# Substitutions in an antibody Fv modelled against a secreted protein

The target, a secreted protein or one domain of it: MKNWLLAVGLLAIGGQALAAAKPCEELKSEIDAKLKAKGVSGYSLEVVDKGAAGSAKVVGTCDGGRKEIVYSRK

The starting antibody Fv, with heavy and light variable domains: VH: QVQLVESGGVVVQPGGSLRLSCAASGFTFSNYWMHWVRQAPGKGLEWVSLISAYGSITHYSDSVKGRFTISRDNSKNSLYLQMNSLRTEDTALYYCAKEDFDDDNLFTFSAWGQGTLVTVSS VL: QSVLTQPPSASGTPGQRVTISCSGSSANIGAFGVNWYQHLPGTAPKLLIYSNDDRPSGVPDRFSGSKSGTSASLAISGLQSEDEADYYCAAEDSSYAEVFGGGTKLTVL

Structure prediction before any mutation:
């Protein structure tokens, strides 16, 4: 299986207004990186529909406000 | 109890240098990221700088970058701010703040000192 | 100029409800958590609200926070004279720091 990624897709996406509503996978990756840099471990991050978090802690809002990122620890 | 006590604020002339200290107690200092935040007279809070738990990551606001250096000594539970090339607009009450990343209050400044006053004037 | 916009002042009478607004952008309030700090001059700032609407232990439940879109709000119900203070919203962003509002001076009449 080939290991290198196709760079063309990133350049095509990068040519558009990246300042628009933040995609959930990008926001989740940013929050994950902040937690890892601060030495936090043993957590999960999950994208859910707005209002579907239950008692879980909401740490992000994405997809124009339609989705949330929830944080939990085991 | 968590305590943060800043010191070293004095009157200093423009172009001068000053080192601020923040003594920490009541928590495991080496586990936490630390910040400096300042408040100029009659103005709001302005974030100044941060340092990671072991000092490998530092960041500065554009207003101080190249002039100020944040550092820490975990064996002394102490945070420092070296301020060089001071300007009158650096006049402010300087606070140190502990960033929290416990489950309940992630990414917050949960404890602050009472501040140390730096006055830059001729 | 502060990154987040707050009214410079607010006022209310004892027992009433007052709200303080905070306006940001998709890069901060629209994506990340909002915190509120209470600052009584001559004292250390105090964390009042975190993660948009959560209260630390020891903060009375008459303080509440909310967020919608790129805006946040602090509400104080049952206003008391000791609530007279400066109130700052702050928001996380993609950096490791927080961005602050300019502060609102609350006067209790």
């Amino acid at each position: 299986m080939k290991n290198w990624l196709l760079a063309v897709g990133l350049l095509a996406i990068g040519g558009q207004a990246l300042a628009a509503a933040k995609p959930c996978e990008e926001l989740k990756s940013e929050i994950d990186a902040k937690l890892k840099a601060k030495g936090v471990s043993g957590y999960s991050l999950e994208v859910v529909d707005k209002g579907a978090a239950g008692s879980a802690k909401v740490v992000g809002t994405c997809d124009g406000g339609r989705k949330e990122i929830v944080y939990s620890r085991k | 109890q968590v305590q943060l006590v800043e010191s070293g604020g004095v009157v200093v002339q423009p172009g001068g240098s000053l080192r601020l200290s923040c003594a920490a107690s009541g928590f495991t200092f080496s586990n936490y990221w630390m910040h400096w935040v300042r408040q100029a007279p009659g103005k709001g809070l302005e974030w100044v700088s941060l340092i990671s738990a072991y000092g490998s990551i530092t960041h500065y606001s554009d207003s101080v970058k190249g002039r100020f250096t944040i550092s820490r000594d975990n064996s002394k539970n102490s945070l420092y701010l070296q301020m060089n090339s001071l300007r009158t607009e650096d006049t402010a009450l300087y606070y140190c703040a502990k960033e929290d990343f416990d489950d309940d209050n992630l990414f917050t400044f949960s404890a602050w000192g009472q501040g140390t006053l730096v006055t830059v004037s001729s | 100029q502060s990154v987040l916009t707050q009214p410079p002042s607010a006022s209310g009478t004892p027992g009433q409800r007052v709200t303080i607004s905070c306006s940001g952008s998709s890069a901060n309030i629209g994506a990340f958590g909002v915190n509120w700090y209470q600052h009584l001059p001559g004292t250390a700032p105090k964390l009042l609200i975190y993660s948009n609407d959560d209260r630390p232990s020891g903060v009375p439940d008459r303080f509440s926070g909310s967020k919608s879109g790129t805006s946040a709000s602090l509400a104080i119900s049952g206003l008391q004279s000791e609530d007279e203070a400066d109130y700052y919203c702050a928001a996380e962003d993609s950096s490791y720091a927080e961005v602050f509002g300019g502060g609102t001076k609350l006067t209790v009449l």

Residues are numbered sequentially along each chain, not by an antibody numbering scheme. All structures and changes in binding described here are computed, and none is measured.

The site combines a helical face of the target, including Leu27, Ile31, Lys34, Leu35, Ala37 and Lys38, with strands bearing Lys57, Val59, Thr61, Tyr71 and Arg73. In the starting model, heavy CDR-H3 reaches from the helix to the strands, while light CDR-L1 lies by Leu27 and Thr61, CDR-L2 by Lys57 and CDR-L3 by Lys34. Each design is built on, and compared with, the best so far, called the working design.

## Heavy p.Phe101His

Heavy p.Phe101His, in CDR-H3, outperforms the starting design in silico. The phenylalanine rests against target Val40, a loop residue just beyond the helix. Histidine keeps that contact and adds a backbone hydrogen bond with target Arg73. A smaller, more polar ring may suit a spot where a hydrophobic residue has charged neighbours. This becomes the working design.

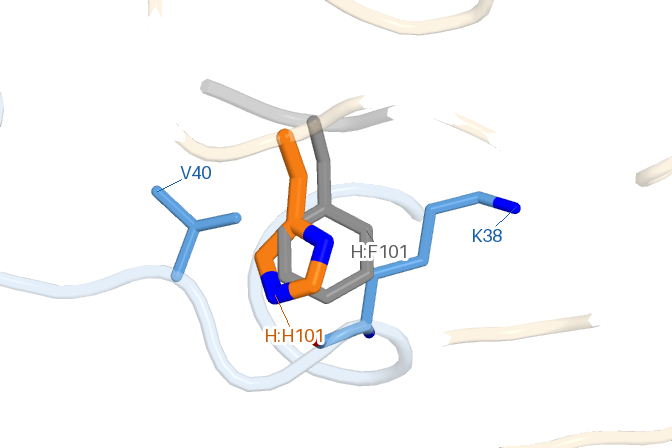
Heavy p.Phe101His beside target Lys38 and Val40, with the old side chain in gray, the new one in orange and target residues in blue. Each close-up shows one of several predicted models, with close polar atoms joined by dashes; the text goes by what most predictions agree on, which may be fewer bonds.

## Heavy p.Asp103Trp

With heavy p.Asp103Trp, also in CDR-H3, in silico performance is essentially unchanged. The aspartate bonds to target Tyr71 and Arg73 in the starting model but has no stable contact in the working design, and tryptophan only grazes those residues. That such different side chains fare alike suggests the position contributes little. The aspartate stays.

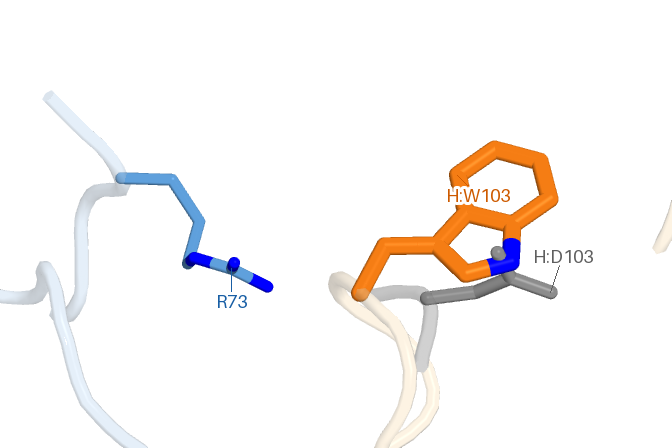
Heavy p.Asp103Trp near target Arg73.

## Heavy p.Asn31Ser

Heavy p.Asn31Ser performs on a par with the working design in silico. The CDR-H1 asparagine only brushes target Lys38, and the shorter serine makes no lasting contact, so there appears to be little to lose. The substitution is not kept.

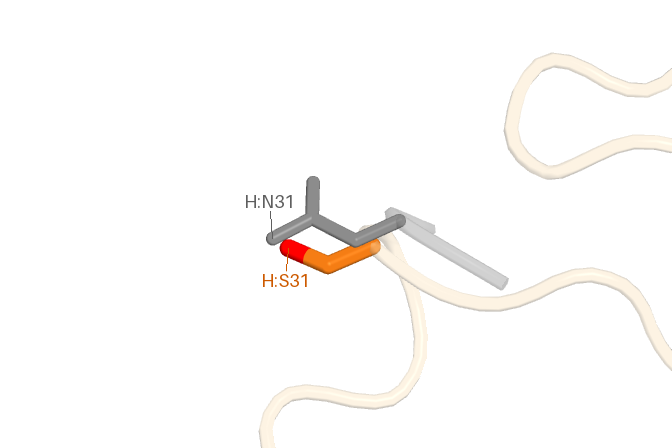
Heavy p.Asn31Ser, with no target residue close enough to be drawn.

## Light p.Ser51Glu

The design carrying light p.Ser51Glu underperforms in silico. In this comparison the CDR-L2 serine lies loosely against target Lys57 and Val58. Glutamate skims Val58 and Val59 instead and forms no salt bridge with the lysine. A longer side chain may fit poorly here, particularly one that leaves an unpaired charge beside valines. Serine is retained.

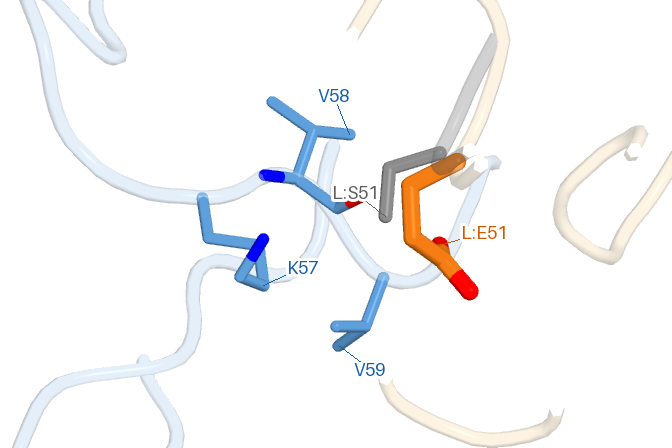
Light p.Ser51Glu alongside target Lys57, Val58 and Val59.

## Heavy p.Leu106Pro with light p.Ser26Glu and p.Gly30Gln

Together, heavy p.Leu106Pro and light p.Ser26Glu and p.Gly30Gln underperform by a wide margin in silico. The complex cannot be modelled reliably, so the new contacts are unknown. Beforehand, heavy Leu106 sits against target Leu35 and Tyr71, while in CDR-L1 Ser26 grazes target Ala19 and Ala20 and Gly30 grazes Thr61. Proline could remove hydrophobic contact and constrain CDR-H3, but its effect cannot be separated from the other two. All three are discarded.

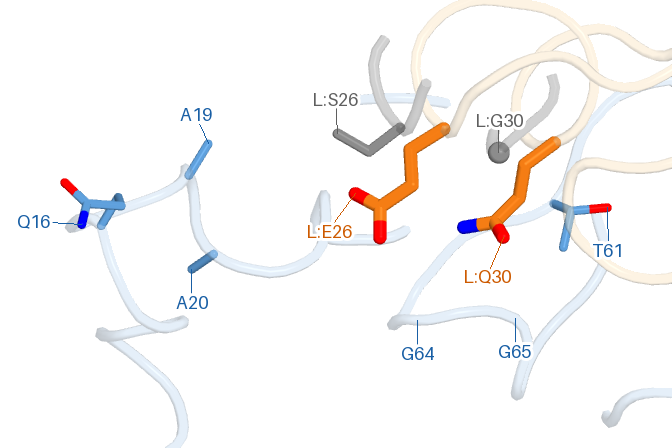
Light p.Ser26Glu and p.Gly30Gln, with target residues including Ala19, Ala20 and Thr61.

## Light p.Gly33Leu

Light p.Gly33Leu, in CDR-L1, outperforms the working design by a wide margin in silico. Glycine, having no side chain, scarcely reaches target Val59, whereas leucine settles against it. Covering this hydrophobic strand residue probably explains the gain, which comes despite the loss of a hydrogen bond from light Lys67 to target Thr61. The working design now carries heavy His101 and light Leu33.

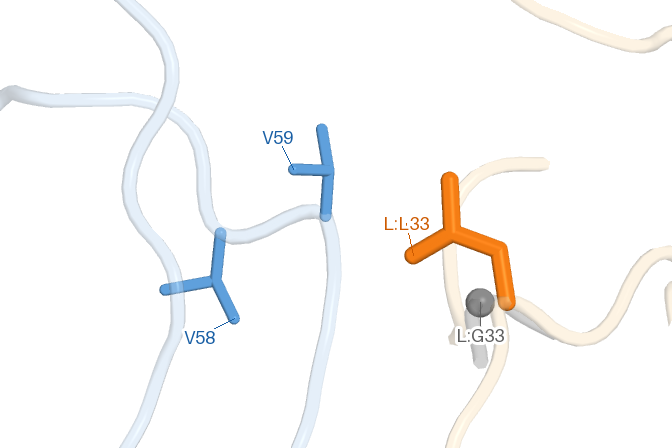
Light p.Gly33Leu next to target Val58 and Val59.

## Light p.Ser51Leu

Introducing light p.Ser51Leu yields a design that underperforms in silico. In the current working design, the serine hydrogen-bonds to target Lys57. Leucine offers only nonpolar contact, and the backbone hydrogen bond between heavy Asp104 and the same lysine also disappears. Since glutamate and leucine both fare worse, the position seems to prefer a small polar residue, and serine remains.

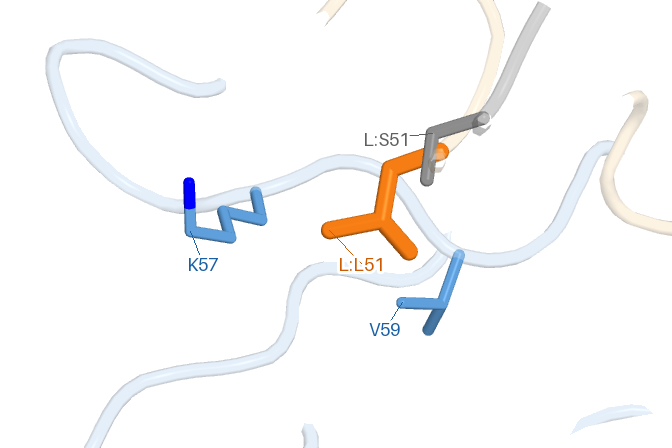
Light p.Ser51Leu with target Lys57 and Val59.

## Light p.Ala31Val, p.Tyr50Asn and p.Asp93Phe

The combination of light p.Ala31Val, p.Tyr50Asn and p.Asp93Phe underperforms in silico. Valine preserves the alanine's contacts with target Lys22 and Leu27 and its main-chain hydrogen bond with Thr61. At framework position 50, asparagine hydrogen-bonds to target Lys57, which tyrosine only brushes, and heavy Trp33 gains a bond to the backbone of target Ala37. In CDR-L3, however, phenylalanine gives up the aspartate's backbone hydrogen bond with target Lys34 and finds no steady partner. That loss may outweigh the gains, although it is not tested alone. None is kept.

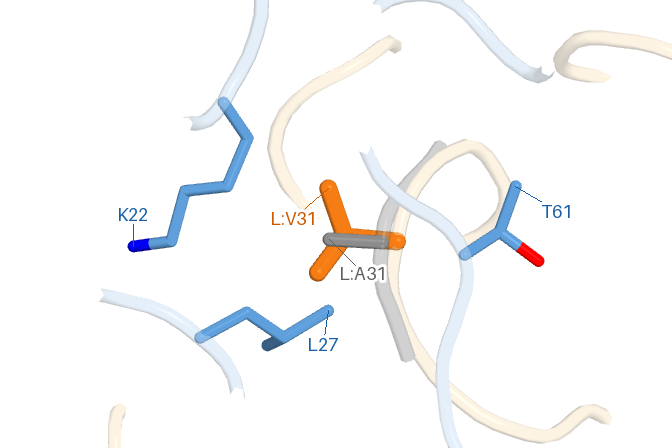
Light p.Ala31Val among target Lys22, Leu27 and Thr61.

## Heavy p.Phe107Tyr with light p.Leu33Ser and p.Ser95Asp

A design with heavy p.Phe107Tyr and light p.Leu33Ser and p.Ser95Asp underperforms severely in silico. No dependable arrangement of the complex emerges, so only the former contacts are known. Heavy Phe107 lies against target Lys34, Leu35 and Lys38, light Leu33 covers Val59, and light Ser95 has a backbone hydrogen bond with Lys34. Serine at 33 presumably surrenders much of the leucine's benefit, and a tyrosine hydroxyl may be hard to accommodate against the helix, but the blame cannot be apportioned. The working design stands.

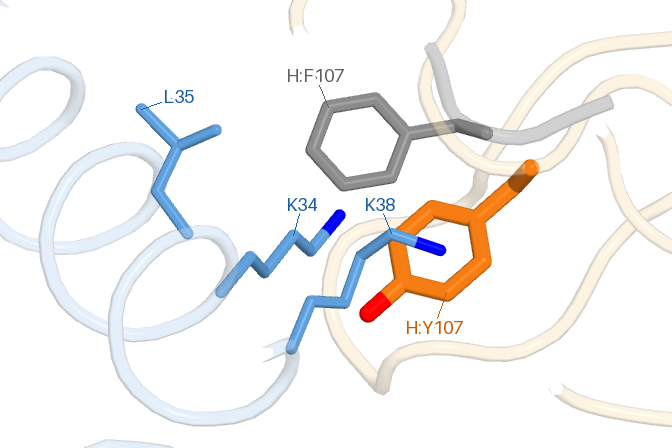
Heavy p.Phe107Tyr with target Lys34, Leu35 and Lys38.

## Heavy p.Asp103Trp with light p.Asp54Glu and p.Glu92Gln

Heavy p.Asp103Trp, joined by light p.Asp54Glu and p.Glu92Gln, outperforms the working design in silico. Tryptophan, like the aspartate it replaces, only skims target Tyr71 and Arg73. In CDR-L2, the longer glutamate maintains the salt bridge with target Lys57. In CDR-L3, glutamine trades a salt bridge with target Lys34 for a glancing contact, while nearby light Ser94 gains a hydrogen bond to target Glu30.

Removing a negative charge may help the loop approach Glu30. The tryptophan made no difference alone in an earlier background, which hints at the light-chain changes, but neither is isolated. All three enter the working design.

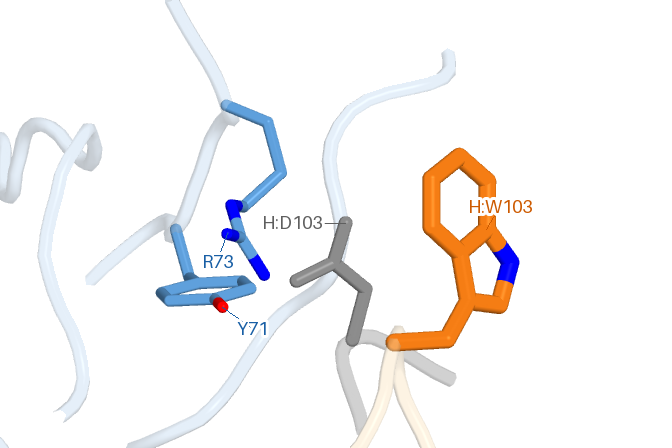
Heavy p.Asp103Trp near target Tyr71 and Arg73.

## Heavy p.Phe109Leu

In silico, heavy p.Phe109Leu is level with the working design. Neither residue at this CDR-H3 position engages the target consistently. Heavy Glu99 loses its close packing with target Lys38, at no evident cost. Phenylalanine stays.

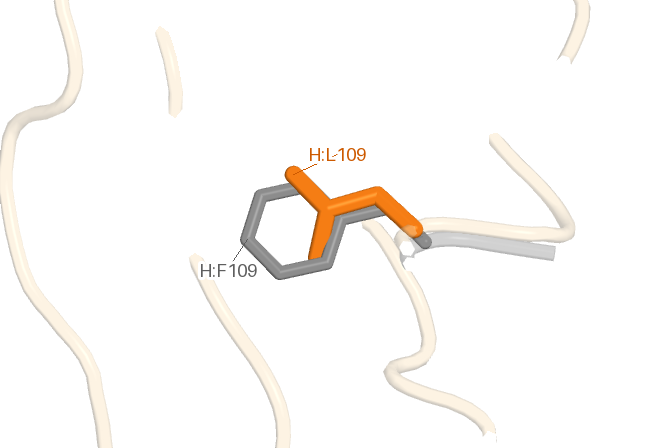
Heavy p.Phe109Leu, with no target residue near enough to be shown.

## Light p.Phe32Leu, p.Leu33Phe and p.Tyr50Trp

Light p.Phe32Leu, p.Leu33Phe and p.Tyr50Trp together underperform markedly in silico. Position 32 moves its contact from target Leu27 to Ile31, phenylalanine at 33 still meets Val59, and tryptophan presses against Lys57, which tyrosine hardly reaches. Light Gln92 gains a hydrogen bond to target Lys34, but the bonds from heavy Asp104 to Lys57 and from light Ser94 to Glu30 are lost. The redistributed bulk may disturb these polar contacts, suggesting that shape matters as well as hydrophobicity. The set is dropped.

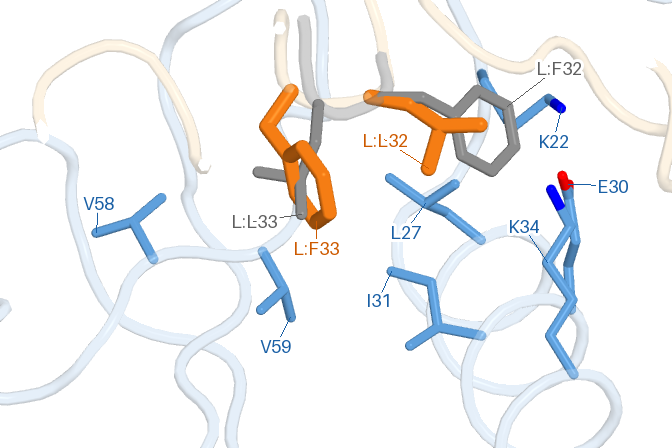
Light p.Phe32Leu and p.Leu33Phe, with target residues including Leu27, Ile31 and Val59.

## Light p.Leu33Ile, p.Glu54Trp and p.Asp93Trp

With light p.Leu33Ile, p.Glu54Trp and p.Asp93Trp, the design underperforms in silico. Isoleucine keeps the contact with target Val59, and Trp93 keeps the backbone hydrogen bond with target Lys34, to which light Gln92 now also bonds. The clearest change is at target Lys57, where the salt bridge from position 54 and the hydrogen bond from light Ser51 both give way to nonpolar contact. Depriving that lysine of polar partners is a plausible, though unisolated, cause. These substitutions are not carried forward.

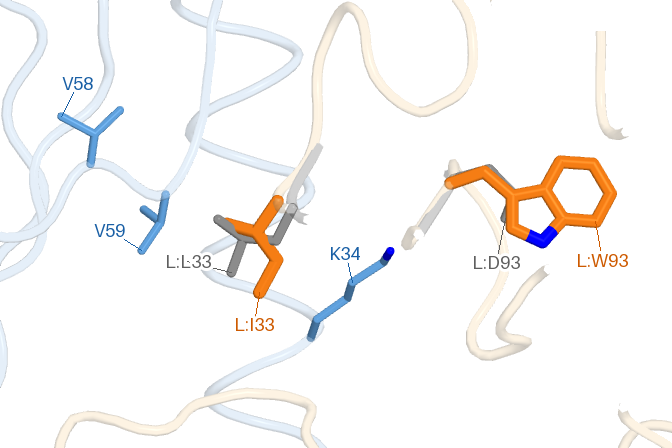
Light p.Leu33Ile and p.Asp93Trp with target Lys34, Val58 and Val59.

## Light p.Ala31Arg, p.Leu33Pro and p.Tyr96Leu

Combining light p.Ala31Arg, p.Leu33Pro and p.Tyr96Leu gives a design that underperforms greatly in silico. Arginine holds on to target Leu27 and the main-chain bond with Thr61 but loses Lys22, whose charge it shares. Proline still contacts Val59, though it may strain CDR-L1. In CDR-L3, leucine reaches only target Lys34, where tyrosine also covers Ala37.

Heavy Trp103 now lies against target Lys57 and light Lys67 bonds to Thr61, but Lys57 loses its hydrogen bonds with heavy Asp104 and light Ser51. The changes are too widespread to single out a cause, and the working design is unaltered.

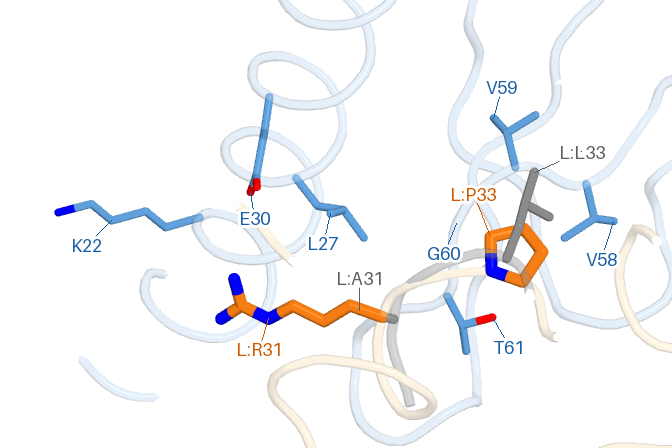
Light p.Ala31Arg and p.Leu33Pro, with target residues including Lys22, Leu27, Val59 and Thr61.

## Heavy p.Asp104Trp with light p.Ser94Arg and p.Tyr96Phe

Heavy p.Asp104Trp with light p.Ser94Arg and p.Tyr96Phe underperforms sharply in silico. Tryptophan replaces the backbone hydrogen bond to target Lys57 with packing against Lys57 and Tyr71. Arginine loses the serine's bond to target Glu30 and, despite its complementary charge, merely brushes Glu26, Leu27 and Glu30. Phenylalanine retains target Lys34 but not Ala37.

The antibody also shifts on the target. Heavy Trp103 picks up Val40 and heavy Leu106 exchanges Tyr71 for Lys34, while heavy Phe107 leaves Leu35 and heavy Glu99 no longer fits closely against Lys38. The added bulk may displace CDR-H3 from its hydrophobic contacts. None of the three is adopted.

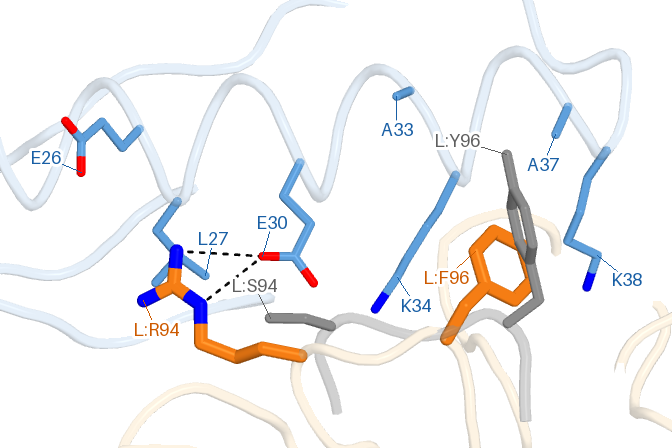
Light p.Ser94Arg and p.Tyr96Phe, with target residues including Glu30, Lys34 and Ala37.

## The resulting design

The best design overall carries heavy p.Phe101His and p.Asp103Trp with light p.Gly33Leu, p.Asp54Glu and p.Glu92Gln. It far outperforms the starting design in silico, and its interface is predicted with confidence. In this model heavy His101 rests against target Lys38 and Val40, and its earlier bond with Arg73 is not seen.

Its sequence: VH: QVQLVESGGVVVQPGGSLRLSCAASGFTFSNYWMHWVRQAPGKGLEWVSLISAYGSITHYSDSVKGRFTISRDNSKNSLYLQMNSLRTEDTALYYCAKEDHDWDNLFTFSAWGQGTLVTVSS VL: QSVLTQPPSASGTPGQRVTISCSGSSANIGAFLVNWYQHLPGTAPKLLIYSNDERPSGVPDRFSGSKSGTSASLAISGLQSEDEADYYCAAQDSSYAEVFGGGTKLTVL

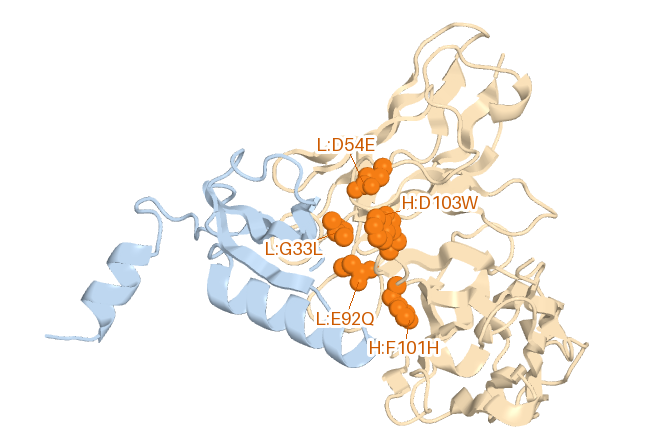
The whole final complex, with the target in pale blue, the antibody in pale orange and side chains that differ from the start as orange spheres.

## What the target wants from a binder

The predictions favor hydrophobic coverage of both helix and strands. The clearest case is leucine at light 33, against target Val59. Designs with isoleucine, phenylalanine or proline there fare worse despite keeping the contact, though each carries other changes. Heavy Leu106 and Phe107 cover target Leu35 and its neighbours, light Ala31 and Phe32 cover Leu27, and heavy Trp33 and light Tyr96 cover Ala37. Beside target Val40, histidine is favored over phenylalanine at heavy 101.

The models also favor polar partners for the target's lysines. Lys57 is served by a small serine at light 51, an acidic residue at light 54 and a backbone hydrogen bond with heavy Asp104. Lys38 pairs with heavy Glu99, and Lys34 has backbone bonds with light Asp93 and Ser95. Light Ser94 adds a bond to target Glu30, and light Ala31 a main-chain bond to Thr61.

Heavy positions 31, 103 and 109 tolerate the substitutions tried. The predictions argue against larger residues at light 51 and, less firmly because the substitutions come in groups, against proline in the contacting loops and bulky residues that cost Lys57 its polar partners.